# Antibody Fv variants against the FDX-ACB domain of phenylalanine–tRNA ligase

The target was the FDX-ACB domain of the phenylalanine–tRNA ligase beta subunit from Prochlorococcus marinus.

Target sequence: PTVPAMELDLAVIVSKECSCSDLIQAIRKAGKPLLEHVELIDRFEGGQLDPYSCSQAFRLRYRSKDRTLSEDKVNPIHEKVRQALVKQFSAELR

Starting Fv: VH: QVQLQESGPGLVKPSQTLSLTCSFSGFSASAADFRVGWIRQPSGKGLEWLAHISFKDIKLYNPSLKSRLTISKDTSKNQVSLKITSVTAADTAVYFCARIKAFSAAFGSWGQGTLVTVSS VL: DIQMTQSTSSLSASVGDRVTITCRASQSIGSNLNWYQQKPGKAVKLLIYWASTLESGVPSRFSGSGSGTDYTLTISSLQQEDFATYFCQQSYSESLTFGQGTKLEIK

Predicted complex (target, then binder):
Amino acid sequence: PTVPAMELDLAVIVSKECSCSDLIQAIRKAGKPLLEHVELIDRFEGGQLDPYSCSQAFRLRYRSKDRTLSEDKVNPIHEKVRQALVKQFSAELR
Amino acid sequence: QVQLQESGPGLVKPSQTLSLTCSFSGFSASAADFRVGWIRQPSGKGLEWLAHISFKDIKLYNPSLKSRLTISKDTSKNQVSLKITSVTAADTAVYFCARIKAFSAAFGSWGQGTLVTVSS
Amino acid sequence: DIQMTQSTSSLSASVGDRVTITCRASQSIGSNLNWYQQKPGKAVKLLIYWASTLESGVPSRFSGSGSGTDYTLTISSLQQEDFATYFCQQSYSESLTFGQGTKLEIK
């Protein structure tokens, strides 16, 4: 691609029984059309978290085919992704 | 609006199996944060957690009682059941079911409890 | 198992008093400590979670504090409806355990 991407990170607390692949699938669906890539960058258990929960962090790369993105275009989609995880997985946002 | 109600046999003879059912409303066994558990309280004594079950049927048991406990759920009926095998007088208690809050693992909403007496 | 100890089994107080109930864990549990109120004939009620966060609908006269191994529940000005038994519970380990309870009685 010839245009720059915008990368945003997203961290959630979810049940340990939620797999990263299920979360990634939901992120990809909600991040259309601008989301081109999502990857897990961190997973944490213990510390201040209750024993049935984990923190998972993802890096999301947004790109347009033919124009440089602005925050005005990406932020609404990124918020849609955040809210999809809350709705589908009862996630707590970080 | 969240409500839980326990039902049980009232009286059980020693060595038999105690069966309990928790019926609930105001939340769904299909929700990703679903977790319901059982707690008991012998007369004049404290609270003892027994077991809980999650959305994906992950079951956790109090280690000291694990060999005698079985928890299950029926998602279509919004019910969670507990069985305790080989009961003795030590199992006489009020039995509660409760919804466990995600993130804090606190027992957020409780039923009223049902008394079970183990007696010859 | 993490043992939770409430050293005072019963406590007498008058309406208007400031009351403190203590709870000690056998190992560090951080902020993973919850408080409950139990009255005869009523469902057990969650008061405090994460050591100090007040559950929705709980009066502001209730507060929690502590970290590590030592925790307190405080009622700043005791009301008639506060006479009950109070339990702490740790949620640090998968094996959830409660304190023995402290019964708060009218003087």
């Amino acid at each position: 691609p010839t245009v720059p991407a915008m990368e945003l990170d997203l961290a959630v607390i979810v049940s340990k029984e939620c797999s990263c692949s299920d979360l990634i699938q939901a992120i990809r669906k909600a991040g259309k059309p601008l989301l081109e890539h999502v990857e897990l960058i961190d997973r944490f258990e213990g510390g201040q978290l209750d024993p049935y929960s984990c923190s998972q962090a993802f890096r999301l790369r947004y790109r347009s085919k033919d124009r440089t993105l602005s925050e005005d275009k990406v932020n609404p989609i990124h918020e849609k992704v955040r809210q999809a995880l809350v709705k589908q997985f009862s996630a707590e946002l970080r | 609006q969240v409500q839980l109600q326990e039902s049980g046999p009232g009286l059980v003879k020693p060595s038999q199996t105690l069966s309990l059912t928790c019926s609930f409303s105001g939340f769904s066994a299909s929700a990703a944060d679903f977790r319901v558990g059982w707690i008991r309280q012998p007369s004049g004594k404290g609270l003892e957690w027994l077991a809980h079950i999650s959305f994906k049927d992950i079951k956790l048991y109090n280690p000291s009682l694990k060999s005698r406990l079985t928890i299950s759920k029926d998602t279509s009926k919004n019910q969670v059941s507990l069985k305790i095998t080989s009961v003795t007088a030590a199992d006489t208690a009020v039995y509660f079911c409760a919804r466990i809050k995600a993130f804090s693992a606190a027992f957020g909403s409780w039923g009223q409890g049902t008394l079970v007496t183990v007696s010859s | 198992d993490i043992q939770m100890t409430q050293s005072t089994s019963s406590l007498s107080a008058s309406v208007g008093d400031r009351v403190t109930i203590t709870c000690r864990a056998s190992q560090s549990i951080g902020s993973n400590l919850n408080w409950y109120q139990q009255k005869p004939g009523k469902a057990v009620k969650l008061l405090i979670y994460w050591a100090s966060t007040l559950e929705s609908g709980v009066p502001s006269r209730f507060s929690g504090s502590g970290s590590g191994t030592d925790y307190t529940l405080t009622i700043s000005s005791l009301q008639q409806e506060d006479f009950a038994t109070y339990f702490c519970q740790q949620s640090y380990s998968e094996s959830l355990t409660f304190g023995q309870g402290t019964k708060l009685e009218i003087k």

All structures were generated computationally, and every effect on binding was predicted from them rather than measured.

## CDR-H1, CDR-H2 and CDR-L3

Variant 1 combined heavy-chain A32W (CDR-H1) and S54R (CDR-H2) with light-chain E94L (CDR-L3), each chain being numbered sequentially. The predicted outcome for engagement of the target was a loss relative to the starting design, which remained the running best. The substitutions enlarged two small side chains and made the Fv more positive, but neither design could be placed reliably on the target, so no contact explained the result.

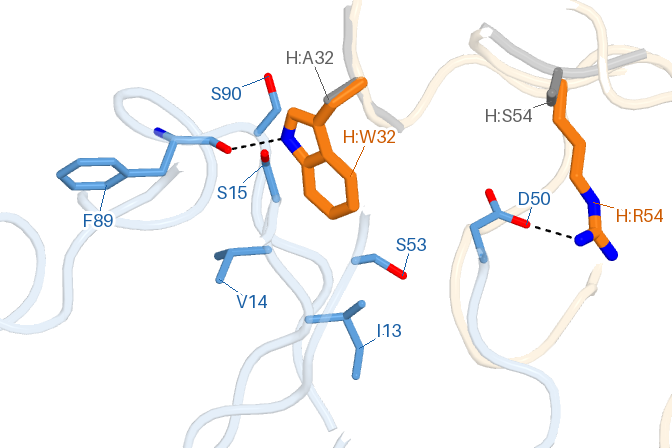
Heavy-chain A32W and S54R, with the earlier binder overlaid on the new pose, showing old side chains in gray, new ones in orange and target residues, including I13, D50 and F89, in blue. The close-ups each come from a single predicted structure, whose polar contacts are dashed; the text follows the consensus of the predictions, so the two can differ.

Once light-chain E94L was made alone, in variant 2, the modelled interaction was undermined. Exchanging this carboxylate for a hydrophobic side chain was therefore unfavorable in itself, although the pose was too uncertain to identify a partner.

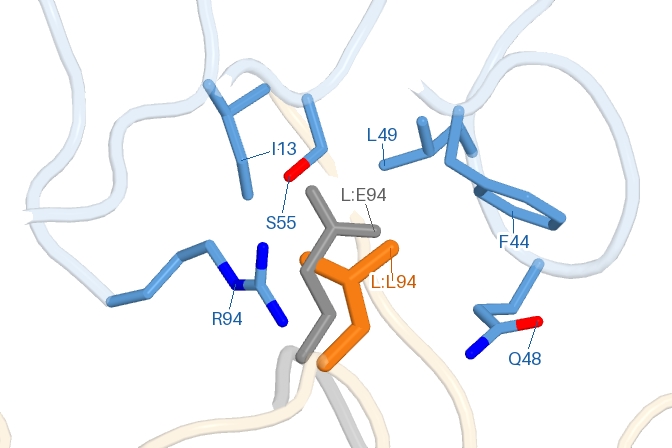
Light-chain E94L near target F44, Q48 and L49, with the earlier binder overlaid on the new pose.

With heavy-chain K56L in CDR-H2, variant 3, predicted binding went down. Leucine removed a flexible, positively charged side chain, and the Fv still lacked a dependable orientation on the target.

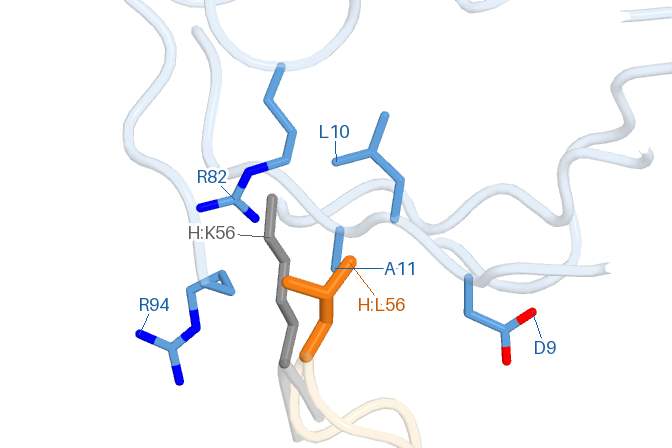
Heavy-chain K56L near target D9, L10 and A11, with the earlier binder overlaid on the new pose.

## The heavy-chain loops

Variant 4 carried heavy-chain F103H in CDR-H3, and the outcome for computed engagement was a loss. Histidine kept a ring but made it smaller and more polar. No reliable contacts showed why this mattered.

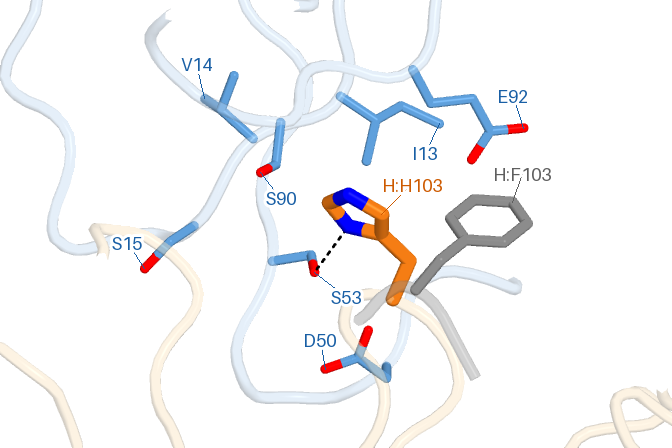
Heavy-chain F103H with target I13, V14, S15 and E92.

Once heavy-chain H52V was made in CDR-H2, giving variant 5, the predicted interaction was preserved at about the level of the running best. The imidazole seemed dispensable in this poorly defined complex, but valine offered no advantage and was not carried forward.

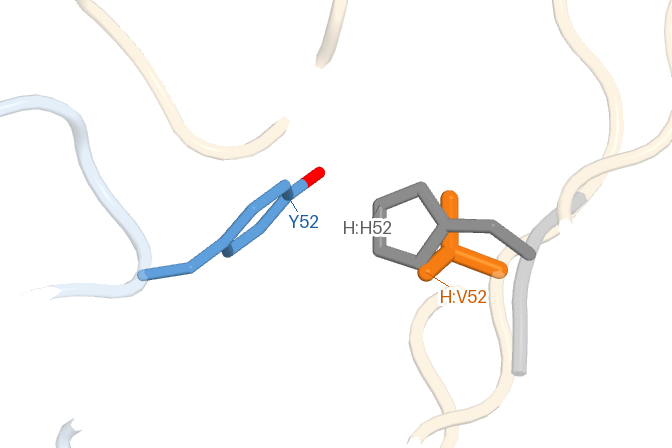
Heavy-chain H52V with target Y52.

With heavy-chain A105S in CDR-H3, variant 6, expected binding fell. The only addition was a hydroxyl, which can be costly to bury without a partner, though the unresolved pose left that explanation untested.

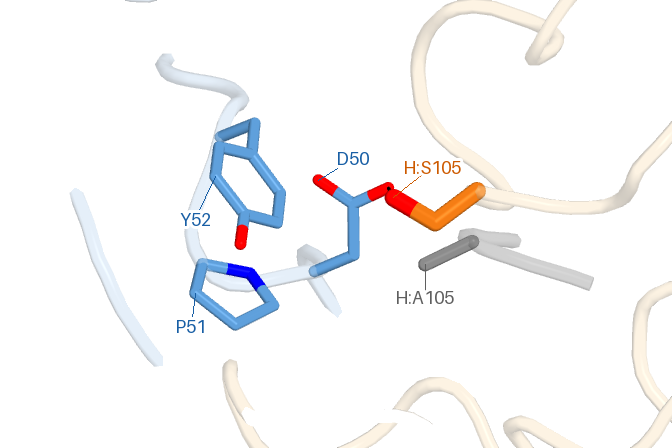
Heavy-chain A105S with target D50, P51 and Y52.

For variant 7, the predicted outcome of heavy-chain D33E (CDR-H1) and A105P was a loss of engagement. One substitution lengthened an acidic side chain, while the other restricted the CDR-H3 backbone and removed its amide hydrogen. Their effects could not be separated, and the placement remained doubtful.

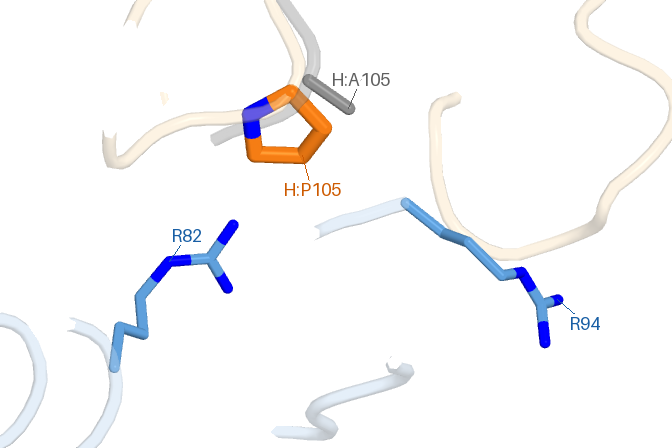
Heavy-chain A105P near target R82 and R94, with the earlier binder overlaid on the new pose.

Once heavy-chain R35M (CDR-H1) was combined with S54N and I58N (both CDR-H2) in variant 8, the modelled interaction was weakened. The set removed a positive charge and introduced two amides. Without a credible pose, none of the three could be singled out.

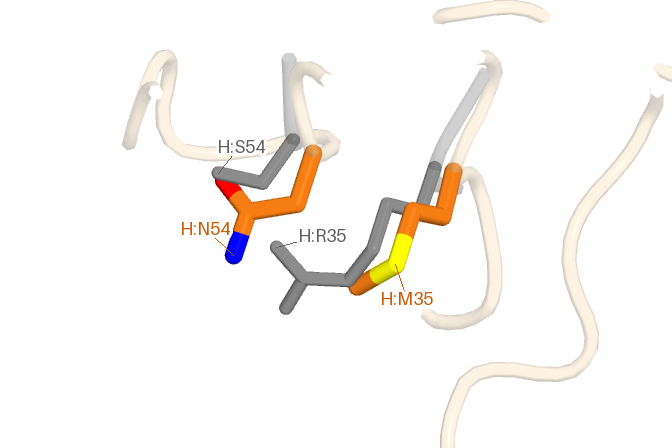
Heavy-chain R35M and S54N, with the earlier binder overlaid on the new pose and no target residue close enough to draw.

## CDR-H3 and the light-chain loops

With heavy-chain A105H and light-chain Y92L (CDR-L3), variant 9, predicted binding went down. CDR-H3 gained a ring as CDR-L3 lost one, and no contacts could be assigned. Serine, proline and histidine at heavy-chain position 105 had each appeared in a poorer variant, suggesting a preference for alanine, although only serine was tested alone.

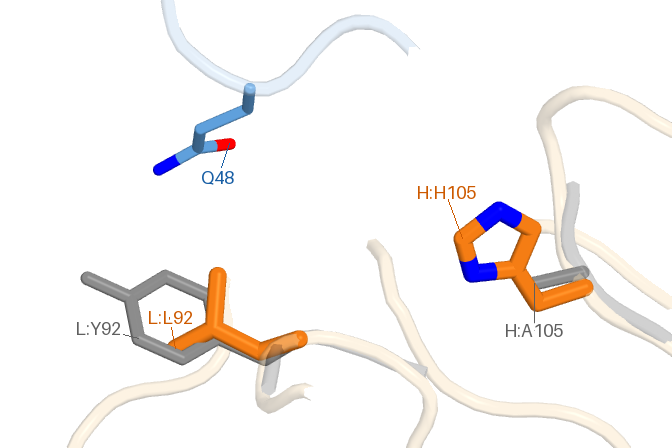
Heavy-chain A105H and light-chain Y92L with target Q48, the earlier binder overlaid on the new pose.

Variant 10 altered all three light-chain loops through N32S, W50Y and S93T, and the computed outcome was poorer engagement. The side chains in CDR-L1 and CDR-L2 became smaller, and that in CDR-L3 gained a methyl group. The model was too uncertain to supply a cause.

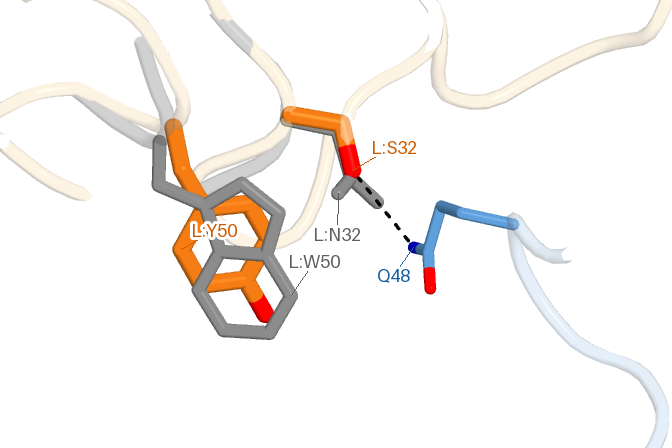
Light-chain N32S and W50Y with target Q48, the earlier binder overlaid on the new pose.

Once heavy-chain S54H and F103L were made, in variant 11, the predicted interaction was undermined, again without a defined binding mode. Every larger replacement for heavy-chain S54 had fared worse, but always alongside other substitutions, so a need for a small residue there remained tentative.

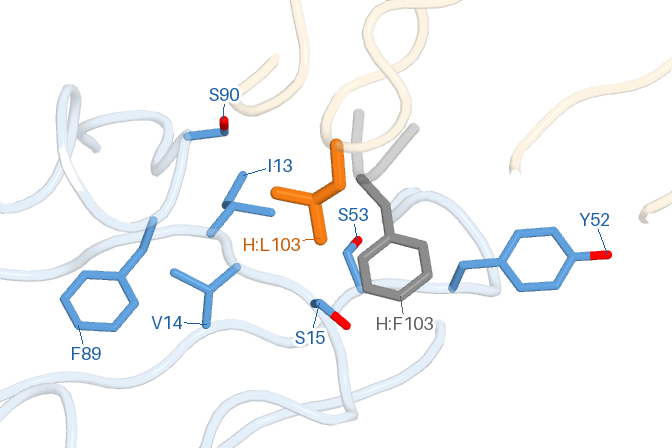
Heavy-chain F103L near target I13, V14 and Y52, with the earlier binder overlaid on the new pose.

With heavy-chain F103Y and light-chain S93T and E94L, variant 12, expected binding dropped. Light-chain E94L had been unfavorable alone and may have contributed, but there were no trustworthy contacts to examine. The starting design was still the running best.

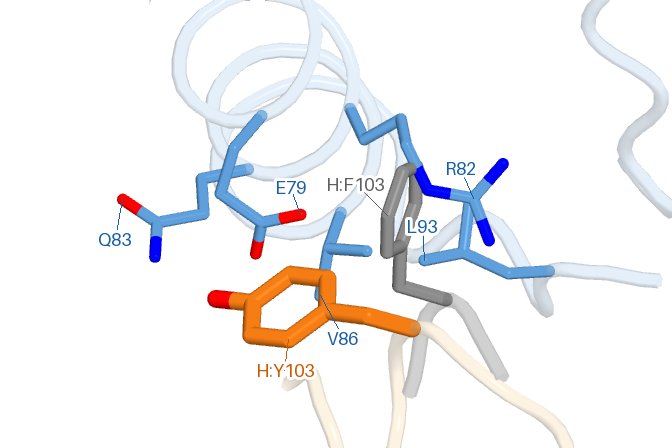
Heavy-chain F103Y near target R82, Q83 and V86, with the earlier binder overlaid on the new pose.

## CDR-H2 and its neighboring loops

For variant 13, the predicted outcome of heavy-chain I58T in CDR-H2 was a large improvement in engagement. With isoleucine the Fv had no settled position on the target. With threonine it adopted a defined pose, in which heavy-chain T58 hydrogen-bonded to E17 in a target loop.

Both residues are beta-branched, but threonine is smaller and carries a hydroxyl, so it probably gave the target glutamate a donor where isoleucine had offered only hydrocarbon. Asparagine, also a donor, had not rescued variant 8, perhaps because its geometry differed or because heavy-chain R35 and S54 were replaced with it. Variant 13 became the running best.

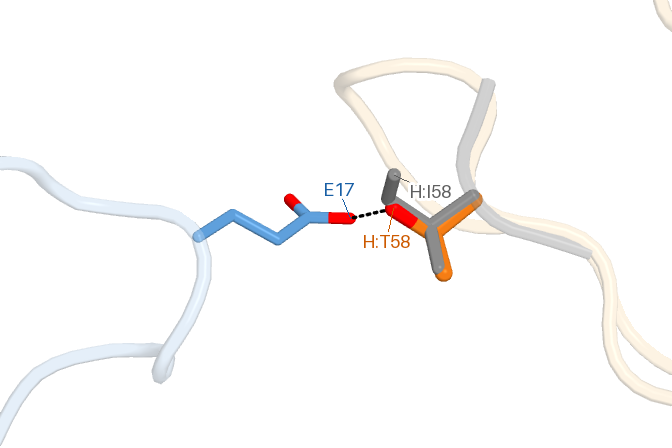
Heavy-chain I58T with target E17.

Once heavy-chain D33Y was added in CDR-H1, giving variant 14, the modelled interaction was severely undermined. The aspartate had rested against target S90, whereas with tyrosine the Fv could no longer be positioned with confidence. A bulky ring may not have fitted beside this target loop, and the substitution was dropped.

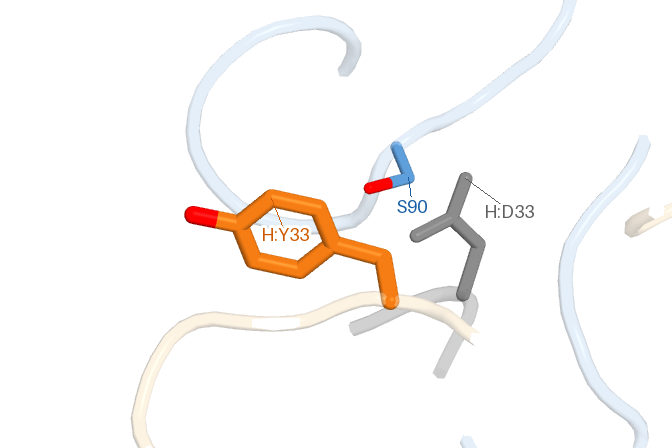
Heavy-chain D33Y with target S90, the variant overlaid on the earlier design's pose.

With heavy-chain H52N and light-chain S91G (CDR-L3), variant 15, predicted binding went up. Heavy-chain H52 had both packed against and hydrogen-bonded to target Y52, and asparagine kept only the hydrogen bond. Light-chain S91 had grazed target D50 and P51, while glycine lightly brushed P51 alone.

Elsewhere, heavy-chain I100, F103 and A105 gained packing against target Y52, A91 and P51, respectively, and a backbone hydrogen bond from light-chain E94 to target Y52 was lost. The smaller residues may have let CDR-H3 settle closer, although this comparison did not separate them. Both were carried forward in the new running best.

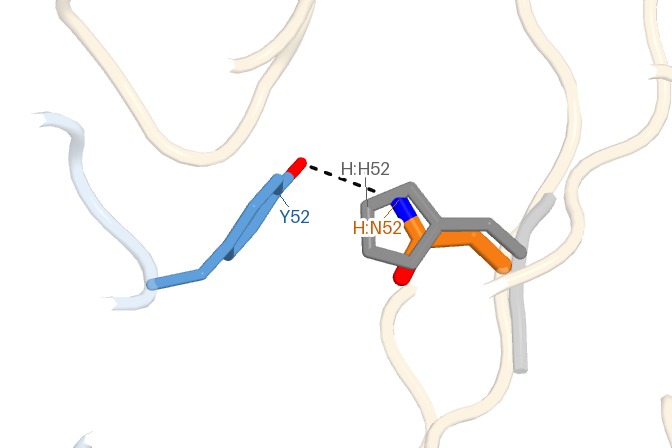
Heavy-chain H52N with target Y52.

## The heavy chain around target I13, E17 and Y52

Variant 16 combined heavy-chain D33N in CDR-H1 with A102V and F103P in CDR-H3, and the computed outcome for engagement was an improvement. Where heavy-chain D33 had only leaned on target S90, asparagine hydrogen-bonded to it and packed against the helical target residue F89. Heavy-chain A102 had made no persistent contact, but valine reached target V14, Y52 and S53. Proline retained the phenylalanine's contacts with target I13 and E92 while giving up A91.

The pose also shifted. Heavy-chain R35 gained a salt bridge to target E17, heavy-chain F55 gained a backbone hydrogen bond to the same residue, and heavy-chain A32 moved from target F89 to C18. Heavy-chain K56 lost its hydrogen bond to the backbone of target E17, and heavy-chain A105 left target P51.

Plausibly, the amide supplied a donor without added bulk, valine filled space against the target strands, and proline stiffened the loop. No single substitution could be credited, and all three entered the running best.

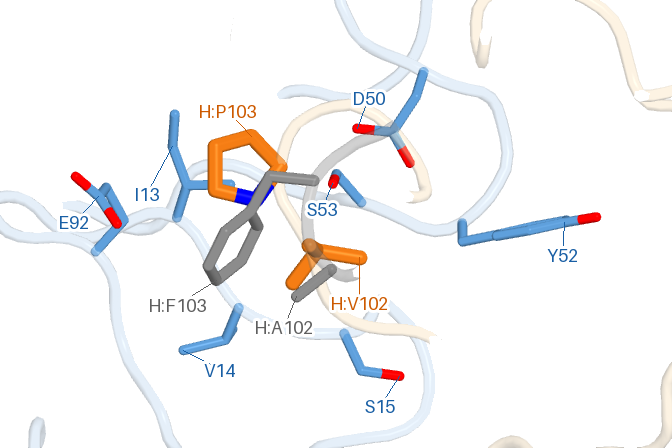
Heavy-chain F103P and A102V with target I13, V14, Y52, S53 and E92.

Once histidine was restored by heavy-chain N52H, in variant 17, the predicted interaction was preserved much as in the running best. Histidine kept the hydrogen bond to target Y52 and added packing against it, while heavy-chain I100 lost its own contact with that tyrosine, so the changes may have cancelled. This hinted that light-chain S91G had mattered more in variant 15, although the background had since changed. Asparagine was retained.

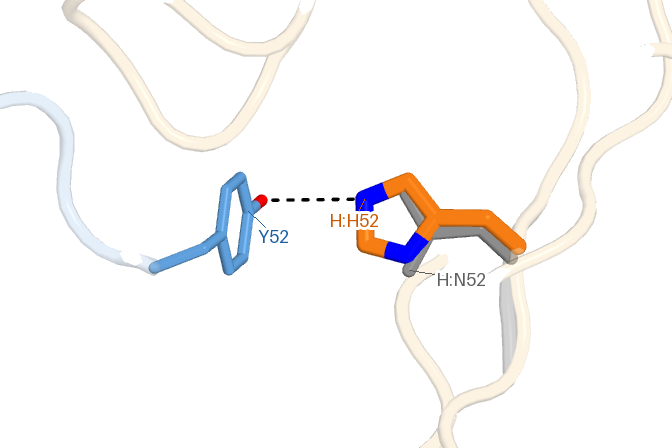
Heavy-chain N52H with target Y52.

With heavy-chain R35G and light-chain G30S (CDR-L1), variant 18, modelled binding went down. The arginine had formed a salt bridge with target E17 and lain against target Y52, and glycine maintained neither contact. The light-chain serine turned a marginal contact with target Q48 into packing.

Heavy-chain A32 gained a backbone hydrogen bond to target S15, and heavy-chain N52 and F55 gained packing against target Y52 and E17, respectively, while light-chain N32 came away from target D50. The new contacts apparently did not compensate for the arginine, whose removal was the likelier cause but was not tested alone. Neither substitution was kept.

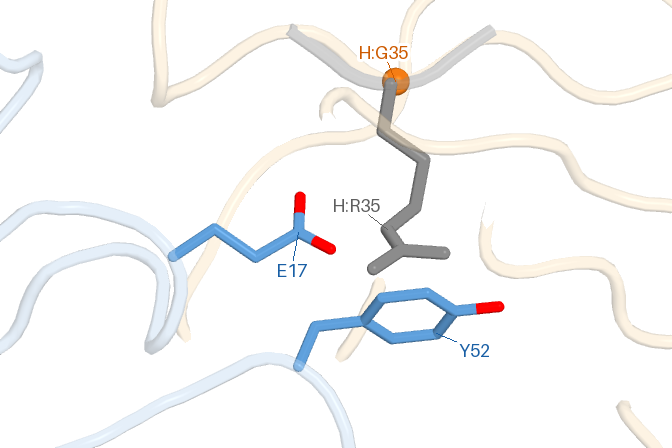
Heavy-chain R35G with target E17 and Y52.

## The interface as a whole

The overall best design was variant 16, which carried heavy-chain D33N, H52N, I58T, A102V and F103P with light-chain S91G. Its predicted binding was far better than that of the starting Fv, and its interface was modelled with confidence.

Final Fv: VH: QVQLQESGPGLVKPSQTLSLTCSFSGFSASAANFRVGWIRQPSGKGLEWLANISFKDTKLYNPSLKSRLTISKDTSKNQVSLKITSVTAADTAVYFCARIKVPSAAFGSWGQGTLVTVSS VL: DIQMTQSTSSLSASVGDRVTITCRASQSIGSNLNWYQQKPGKAVKLLIYWASTLESGVPSRFSGSGSGTDYTLTISSLQQEDFATYFCQQGYSESLTFGQGTKLEIK

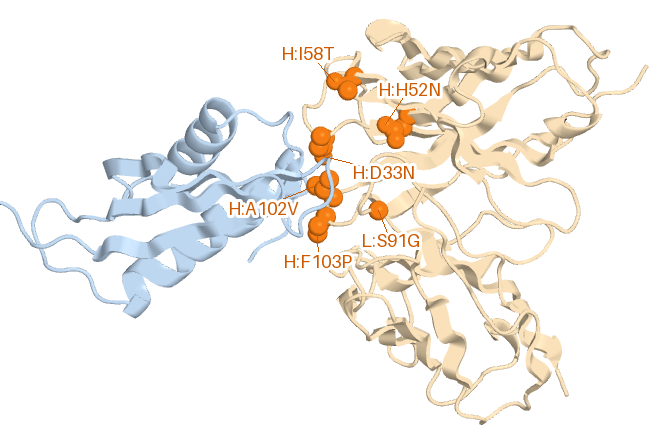
The whole final complex, with the target in pale blue, the binder in pale orange and side chains that differ from the start as orange spheres.

The predictions favored a binder that surrounded target E17 with hydrogen-bond donors and a positive charge. Threonine at heavy-chain position 58 had the clearest support, as the only substitution to give a large gain alone. Heavy-chain S54, the backbone at F55 and K56, and the R35 salt bridge completed this site.

Around target Y52, the models favored packing from heavy-chain R35, L60, I100, V102 and A105, with either asparagine or histidine at heavy-chain position 52 providing a hydrogen bond. Compact nonpolar residues at heavy-chain positions 102 and 103 suited the target strand bearing I13 and V14, and a small amide at heavy-chain position 33 suited target F89 and S90.

The preferred light chain had glycine at position 91 and aromatic side chains at 49, 50 and 92. Its framework Y49 hydrogen-bonded to target E92, and its W50 lay against target I13 and E92. Light-chain N32 and Y92 bonded to the target backbone at Q48 and G47, respectively, and light-chain E94 rested against target P51.

The predictions most strongly disfavored tyrosine at heavy-chain position 33, and isoleucine in place of threonine at heavy-chain position 58. They also argued against heavy-chain K56L, F103H and A105S and light-chain E94L, each tested alone in the starting design, and less directly against removing heavy-chain R35 or enlarging heavy-chain S54.